The target was N-acetylmuramoyl-L-alanine amidase from Bacteroidales.

Target sequence: MRQENIRYIVVHCSATRCTMDYTEVMLERDHKARGFRHAGYHFYVRRSGSIIPLRPLDEVGAHARGYNACSWGVCYEGGLDATGQPTDTRTEAQQRALRLLLIRLHRLAPESIILGHRDLSPDRDGDGEVEPHEWIKVCPCFDARQAYRLISEGREVYDA

Starting design, an 88-residue minibinder: NHENEEEYKLLRKIIEEMRKYAKDVENPEEAAKEFKEFLEEKFPDIEVLEVEAYERGGEASFYIEIQYRDSNGDYRIAEMELYLPIKR

This is the structural model for those sequences.
């Protein structure tokens, strides 16, 4: 998969409670049990803000139906509150790490648009049916399209 | 957890049946269509949302999304991958 073919950078969450650790080792093991050789995302961002590379950027991911061949997948640890309800659980460290990573990735693919997984839903525009209980309607549990709009527009740069 | 165990058992069974069905593929894109039909026939209680095929060197990778109804009656979506060699 070539950089010039990347049209989207898709933000996901692990759909795990913010009160637990869901390590990259656990993520890889769970994906391997589903037949994956590597986790389906390209990056994983721990609650600590650690950025963990998973699948190489030149490999097609396995994270977004219909978009895998034209996107990079970025997953952050969390997305559920202590009671299991979809919530923006991003830590301050995760918010900083995600912004830094997305700026870097957008520099590599400057025509790409940063979106949340839910922004790829077929029912977003009312053109088809999406099952009422599909996780895609809430992932990544915050409005990533809006949160990273300036990066997508090339108007935000690294300022650490 | 009990729900994760039920899903993994289903996915393992799907992988086993697919590997019995095909040992290699000639055209990954056409094989994806055949796999979708095969899975829908073999597992009438699941809905195959998508089978996407990609080429990685001498192998094809298949990204598969299914929807099924768990033992509690709740709809679940599961994703999986399968790798098969490409026959020349």
């Amino acid at each position: 998969m070539r950089q010039e073919n990347i049209r989207y950078i898709v933000v996901h969450c692990s759909a795990t409670r913010c009160t637990m650790d869901y390590t990259e080792v656990m993520l890889e093991r769970d994906h391997k049990a589903r037949g994956f050789r590597h986790a389906g995302y390209h990056f994983y961002v721990r609650r600590s803000g650690s950025i963990i590379p998973l699948r190489p950027l030149d490999e097609v991911g396995a994270h977004a139906r219909g978009y895998n061949a034209c996107s990079w997948g970025v997953c952050y640890e969390g997305g559920l509150d202590a009671t299991g309800q979809p919530t923006d659980t991003r830590t301050e460290a995760q918010q900083r790490a995600l912004r830094l990573l997305l700026i870097r990735l957008h520099r590599l693919a400057p025509e790409s648009i940063i979106l949340g997984h839910r922004d790829l839903s077929p029912d977003r525009d009312g053109d088809g049916e999406v099952e009422p209980h599909e996780w895609i309607k809430v992932c990544p549990c915050f409005d990533a399209r809006q949160a990273y709009r300036l990066i997508s527009e090339g108007r935000e740069v690294y300022d650490a | 957890n009990h729900e994760n165990e039920e899903e993994y058992k289903l996915l393992r069974k799907i992988i086993e049946e697919m590997r019995k069905y095909a040992k290699d593929v000639e055209n990954p894109e056409e094989a994806a269509k055949e796999f979708k039909e095969f899975l829908e026939e073999k597992f009438p209680d699941i809905e195959v949302l998508e089978v996407e095929a990609y080429e990685r060197g001498g192998e094809a990778s298949f990204y598969i999304e299914i929807q099924y109804r768990d033992s509690n009656g709740d709809y679940r979506i599961a994703e999986m991958e399968l790798y098969l060699p490409i026959k020349r």

All structures and binding outcomes described here were computed, and none was measured.

## Variant 1: Y8I

Tyr8, in the binder's first helix, lay against target Ala33 and Arg34. Modeling suggested that, upon Y8I, the binder gained affinity for the target. Isoleucine kept both contacts, so a compact aliphatic side chain seemed sufficient here. This variant became the working design.

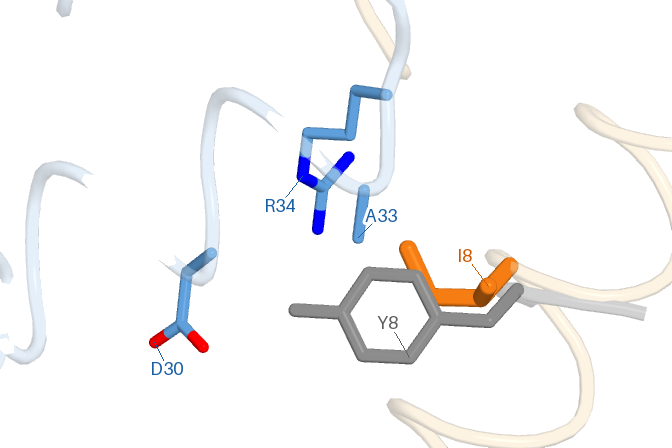
Y8I beside target Asp30, Ala33 and Arg34, with the old side chain gray, the new one orange and target residues blue. In every panel, a dashed line is a polar contact in that particular model; the text follows the consensus of the predictions, so the two can differ.

## Variant 2: Y83Q

Tyr83, on the binder's third strand, rested on target Arg37. Introducing Y83Q greatly decreased the predicted affinity. Glutamine still reached Arg37, but binder Tyr54 and Glu81 lost some of their packing. A flexible amide was probably a poor substitute for a flat ring against arginine. Tyr83 stayed.

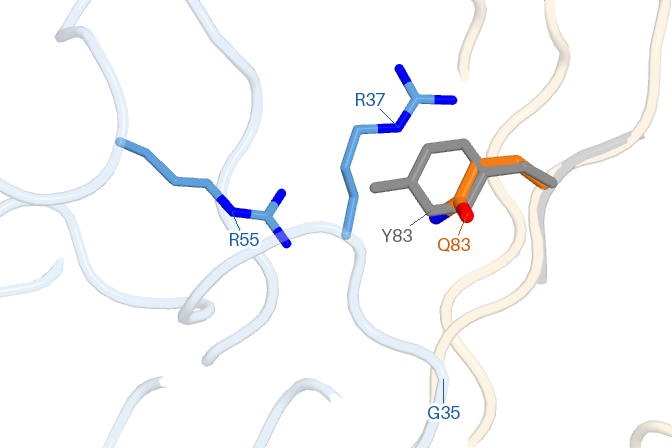
Y83Q with target Gly35, Arg37 and Arg55.

## Variant 3: N4I+L11A+Y54H+Y75F

In the binder's helix, Asn4 had no stable partner and Leu11 touched target Arg34. On its strands, Tyr54 met target Val60, Asn68 and Ala69, and Tyr75 met His133. With these four changes, binding was expected to improve.

Ile4 now packed against target Tyr22 and Asp30, and Ala11 still touched Arg34. His54 kept only Val60, while Phe75 grazed His133. Binder Glu7 and Ile15 also settled against Arg34, and Ile8 against Asp30. A closer fit of the helix may have outweighed the lost strand contacts, though no single change could be credited. All four entered the working design.

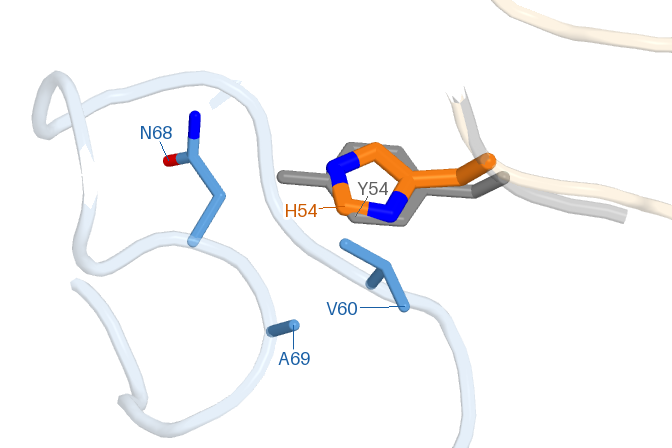
Y54H with target Val60, Asn68 and Ala69.

## Variant 4: I15V+E47K+R56N+Q67M

Binder Ile15 leaned on target Arg34, Glu47 had no regular partner, and Arg56 formed a salt bridge with target Glu59. Binder Gln67 touched target Pro132 and hydrogen-bonded to the His133 backbone. Together, the changes strongly disfavored binding in the model.

Val15 and Asn56 scarcely reached the old partners, Lys47 only brushed target Glu129, and Met67 kept Pro132 without the hydrogen bond. Binder Ile4 also lost its contacts. Any of these losses could have contributed, and the set was discarded.

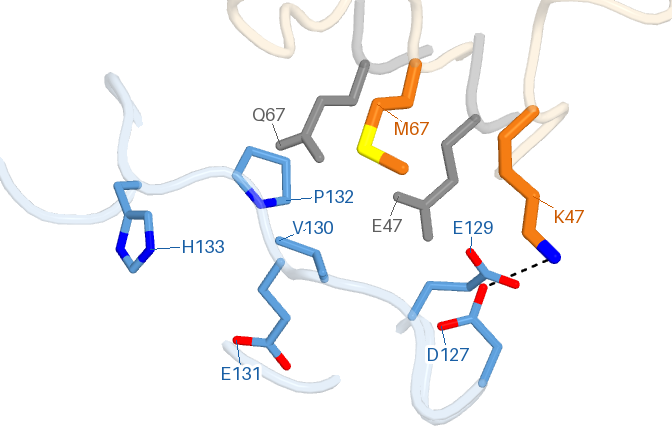
Q67M and E47K with target Asp127, Glu129, Val130, Glu131, Pro132 and His133.

## Variant 5: R56E

Arg56, on the binder's first strand, packed and paired its charge with target Glu59. Modeling suggested that the binder lost affinity upon R56E. The salt bridge gave way to two neighboring negative charges, whose repulsion was a likely cause. Arg56 was retained.

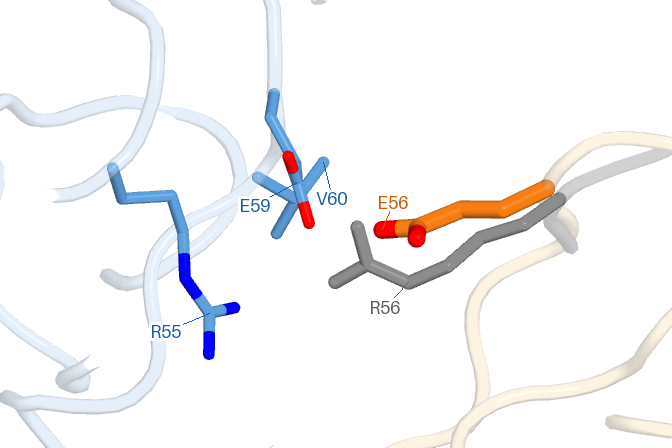
R56E with target Arg55, Glu59 and Val60.

## Variant 6: L49Y

Leu49, also on the first strand, lay against target Arg65. Introducing L49Y left the predicted affinity essentially unchanged. Tyrosine made the same contact, suggesting that either an aliphatic or an aromatic surface could serve. The working design kept leucine.

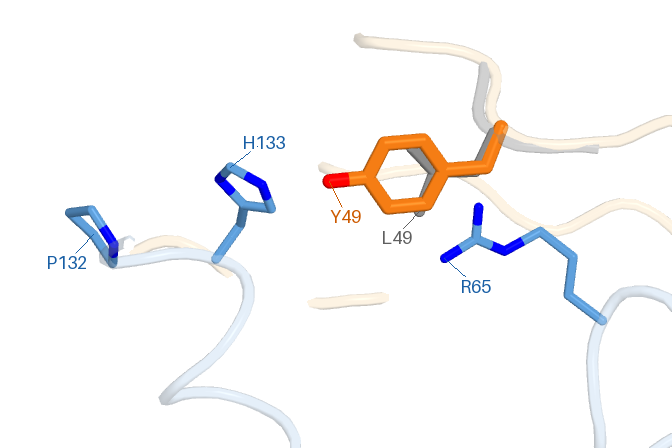
L49Y with target Arg65, Pro132 and His133.

## Variant 7: Y83Q

Binder Tyr83 still rested on target Arg37 in the working design, which now carried the changes of variant 3. With Y83Q in this background, binding was expected to weaken sharply. Glutamine only skimmed target Gly35 and Arg37, and binder Arg56 came close to the similarly charged Arg37. Both backgrounds thus pointed to the value of the ring, which was kept.

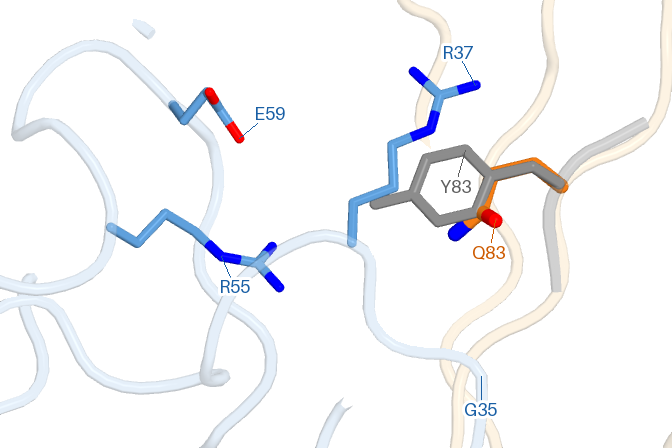
Y83Q with target Gly35, Arg37, Arg55 and Glu59.

## Variant 8: Q67N

Gln67, on the binder's second strand, contacted target Pro132 and the His133 backbone. Q67N had a roughly neutral influence on predicted binding. The shorter amide lost the packing and the hydrogen bond and hardly touched His133, so these contacts apparently contributed little. The change was not adopted.

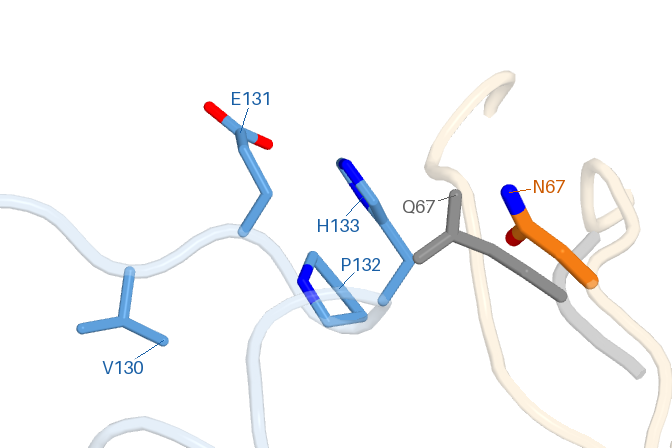
Q67N with target Val130, Glu131, Pro132 and His133.

## Variant 9: R12Y

Arg12, in the binder's helix, made only glancing contact with target Ala33. Modeling suggested that, upon R12Y, the binder lost much of its affinity. Tyrosine touched Ala33 just as lightly, so the contacts did not explain the result. Arg12 remained.

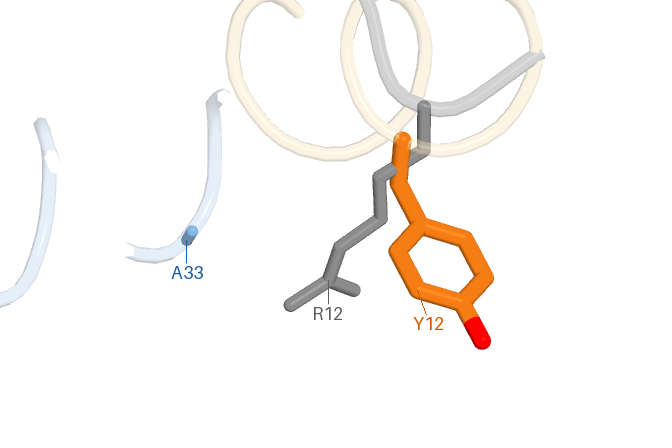
R12Y with target Ala33.

## Variant 10: E81A

Glu81, on the binder's third strand, shared a backbone hydrogen bond with target Arg34, packed against Phe36 and Ala62, and formed a salt bridge with Arg55. Introducing E81A greatly reduced the computed affinity.

Alanine preserved the backbone bond and the Phe36 contact but reached neither Ala62 nor Arg55. Binder Glu52 also lost its hydrogen bond to target Gly66. New contacts from binder Tyr63 and Tyr83 did not compensate, suggesting that glutamate's charge and length mattered. Glu81 stayed.

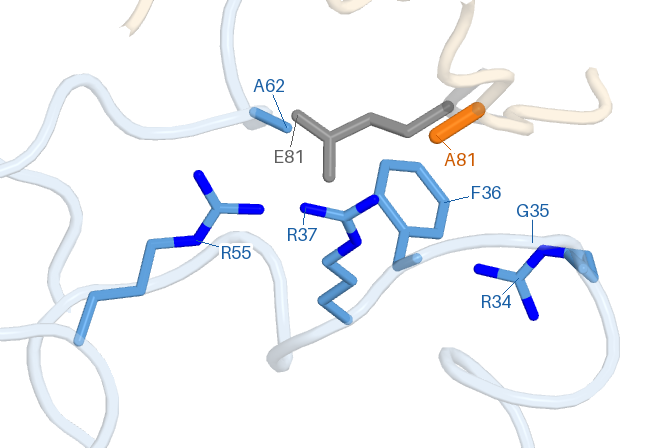
E81A with target Arg34, Gly35, Phe36, Arg37, Arg55 and Ala62.

## Variant 11: I15V

Binder Ile15 packed against target Arg34, and this time it was changed alone. With I15V, binding was predicted to weaken. Valine, one carbon smaller, was probably too short, as it hardly reached Arg34. This may have accounted for part of the loss in variant 4. The change was dropped.

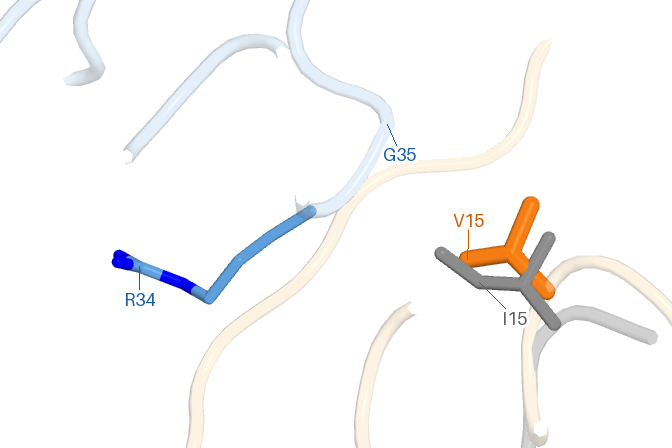
I15V with target Arg34 and Gly35.

## Variant 12: E7D+I8Y+E47R+E79M

Binder Glu7 formed a salt bridge with target Arg34, and Ile8 touched Asp30, Ala33 and Arg34. Binder Glu47 lacked a stable partner, while Glu79 had a backbone hydrogen bond to Arg34. The combination heavily disfavored predicted binding.

Arg47 gained a salt bridge with target Asp127 and contact with Val130. However, Asp7 lost its salt bridge, Tyr8 kept only Ala33, Met79 lost the hydrogen bond, and binder Ile15 came away from Arg34. A looser hold on Arg34 was a plausible cause, though the individual effects could not be separated. None of the four was kept.

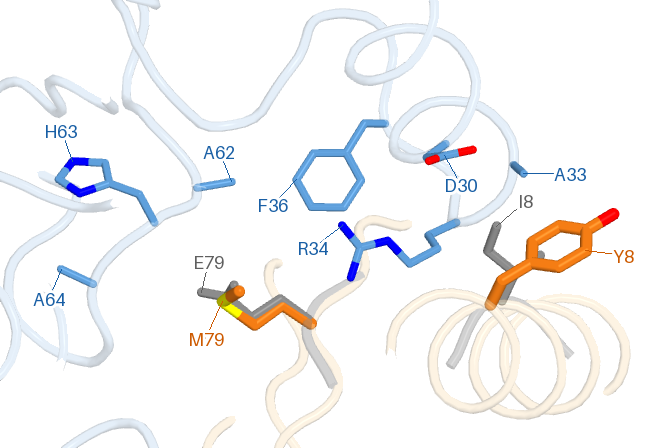
E79M and I8Y with target Asp30, Ala33, Arg34, Phe36, Ala62, His63 and Ala64.

## Variant 13: I15L

Binder Ile15 still lay against target Arg34. Modeling suggested that the binder gained affinity upon I15L. Leucine kept the same partner, so the contacts alone did not show why. It branches farther from the backbone than isoleucine or valine and suits helices better, which may have improved the fit. Leu15 joined the working design.

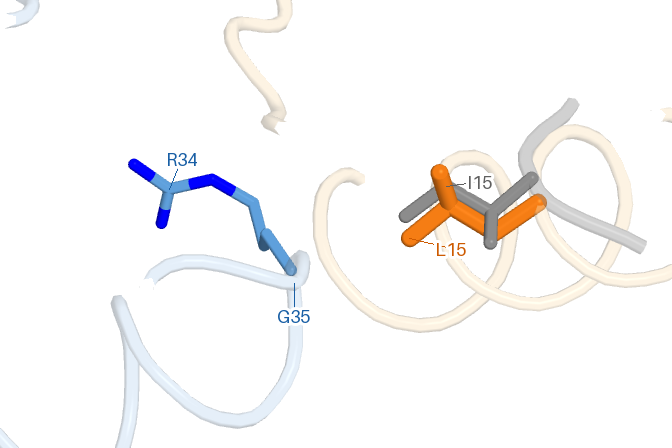
I15L with target Arg34 and Gly35.

## Variant 14: M80F

Met80, on the binder's third strand, touched target Arg34 in the working design. Introducing M80F sharply decreased the predicted affinity. Phenylalanine still met Arg34, and binder Gln67 and Phe75 even gained contacts, so the loss had no clear explanation. The rigid ring may have fitted less easily than flexible methionine, which was retained.

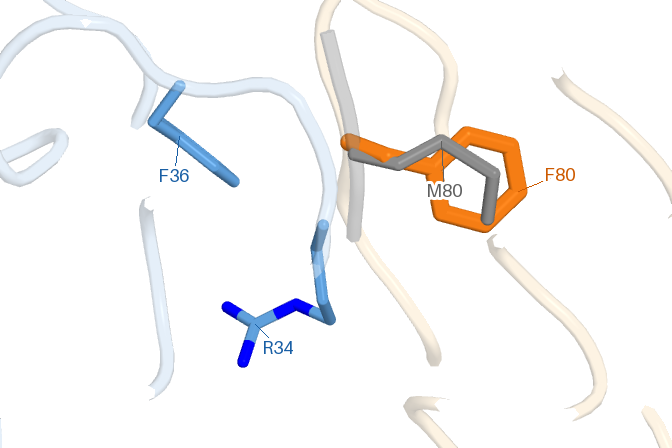
M80F with target Arg34 and Phe36.

## Variant 15: E79F

Binder Glu79 made a backbone hydrogen bond to target Arg34. With E79F, binding was expected to weaken greatly. Phenylalanine kept that bond and added packing against target His31 and Phe36, while binder Arg56 approached the positive target Arg55. Removing a negative charge near this arginine-rich surface, as variant 12 also did, may have cost more than the packing gained. Glu79 stayed.

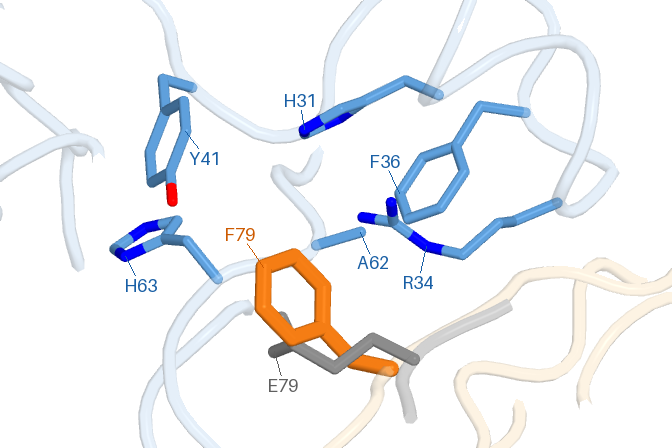
E79F with target His31, Arg34, Phe36, Tyr41, Ala62 and His63.

## The final design

The best design was variant 13, carrying N4I+Y8I+L11A+I15L+Y54H+Y75F. It was predicted to bind far better than the starting design, with a confidently modeled interface.

Final sequence: NHEIEEEIKLARKILEEMRKYAKDVENPEEAAKEFKEFLEEKFPDIEVLEVEAHERGGEASFYIEIQYRDSNGDFRIAEMELYLPIKR

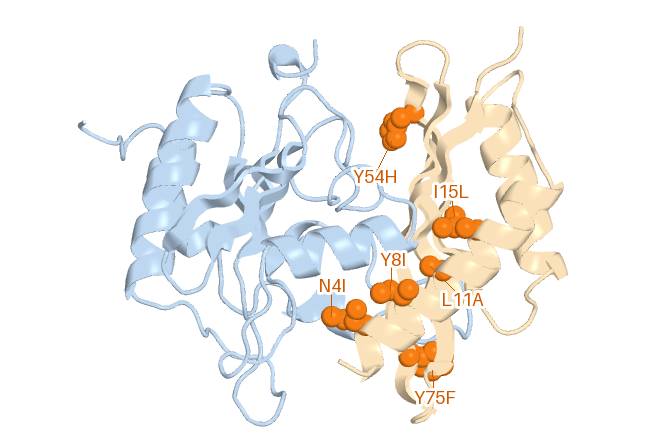
The final complex, with the target pale blue, the binder pale orange and side chains that differ from the start as orange spheres.

## What the predictions favored

Target Arg34 was the center of the modeled interface. The binder surrounded it with Glu7, Ile8, Ala11, Leu15 and Met80, plus backbone hydrogen bonds from Glu79 and Glu81. The predictions favored aliphatic side chains on this helix face, particularly isoleucine at 8 and leucine at 15. Binder Ile4 extended the face to target Tyr22 and Asp30, though it was never tested alone.

On the binder's strands, the predictions favored an aromatic ring at 83 against target Arg37, glutamate at 81 for target Arg55, and arginine at 56 for target Asp58 and Glu59. Binder Glu59 and Glu65 paired with target Arg37 and Arg65 but were never varied. Binder positions 49 and 67 tolerated the single substitutions tried.

The changes to avoid in the binder were shortening residues 15 or 81, reversing the charge at 56, replacing the ring at 83 with glutamine, and placing aromatic rings at 12, 79 or 80, even where they added contacts.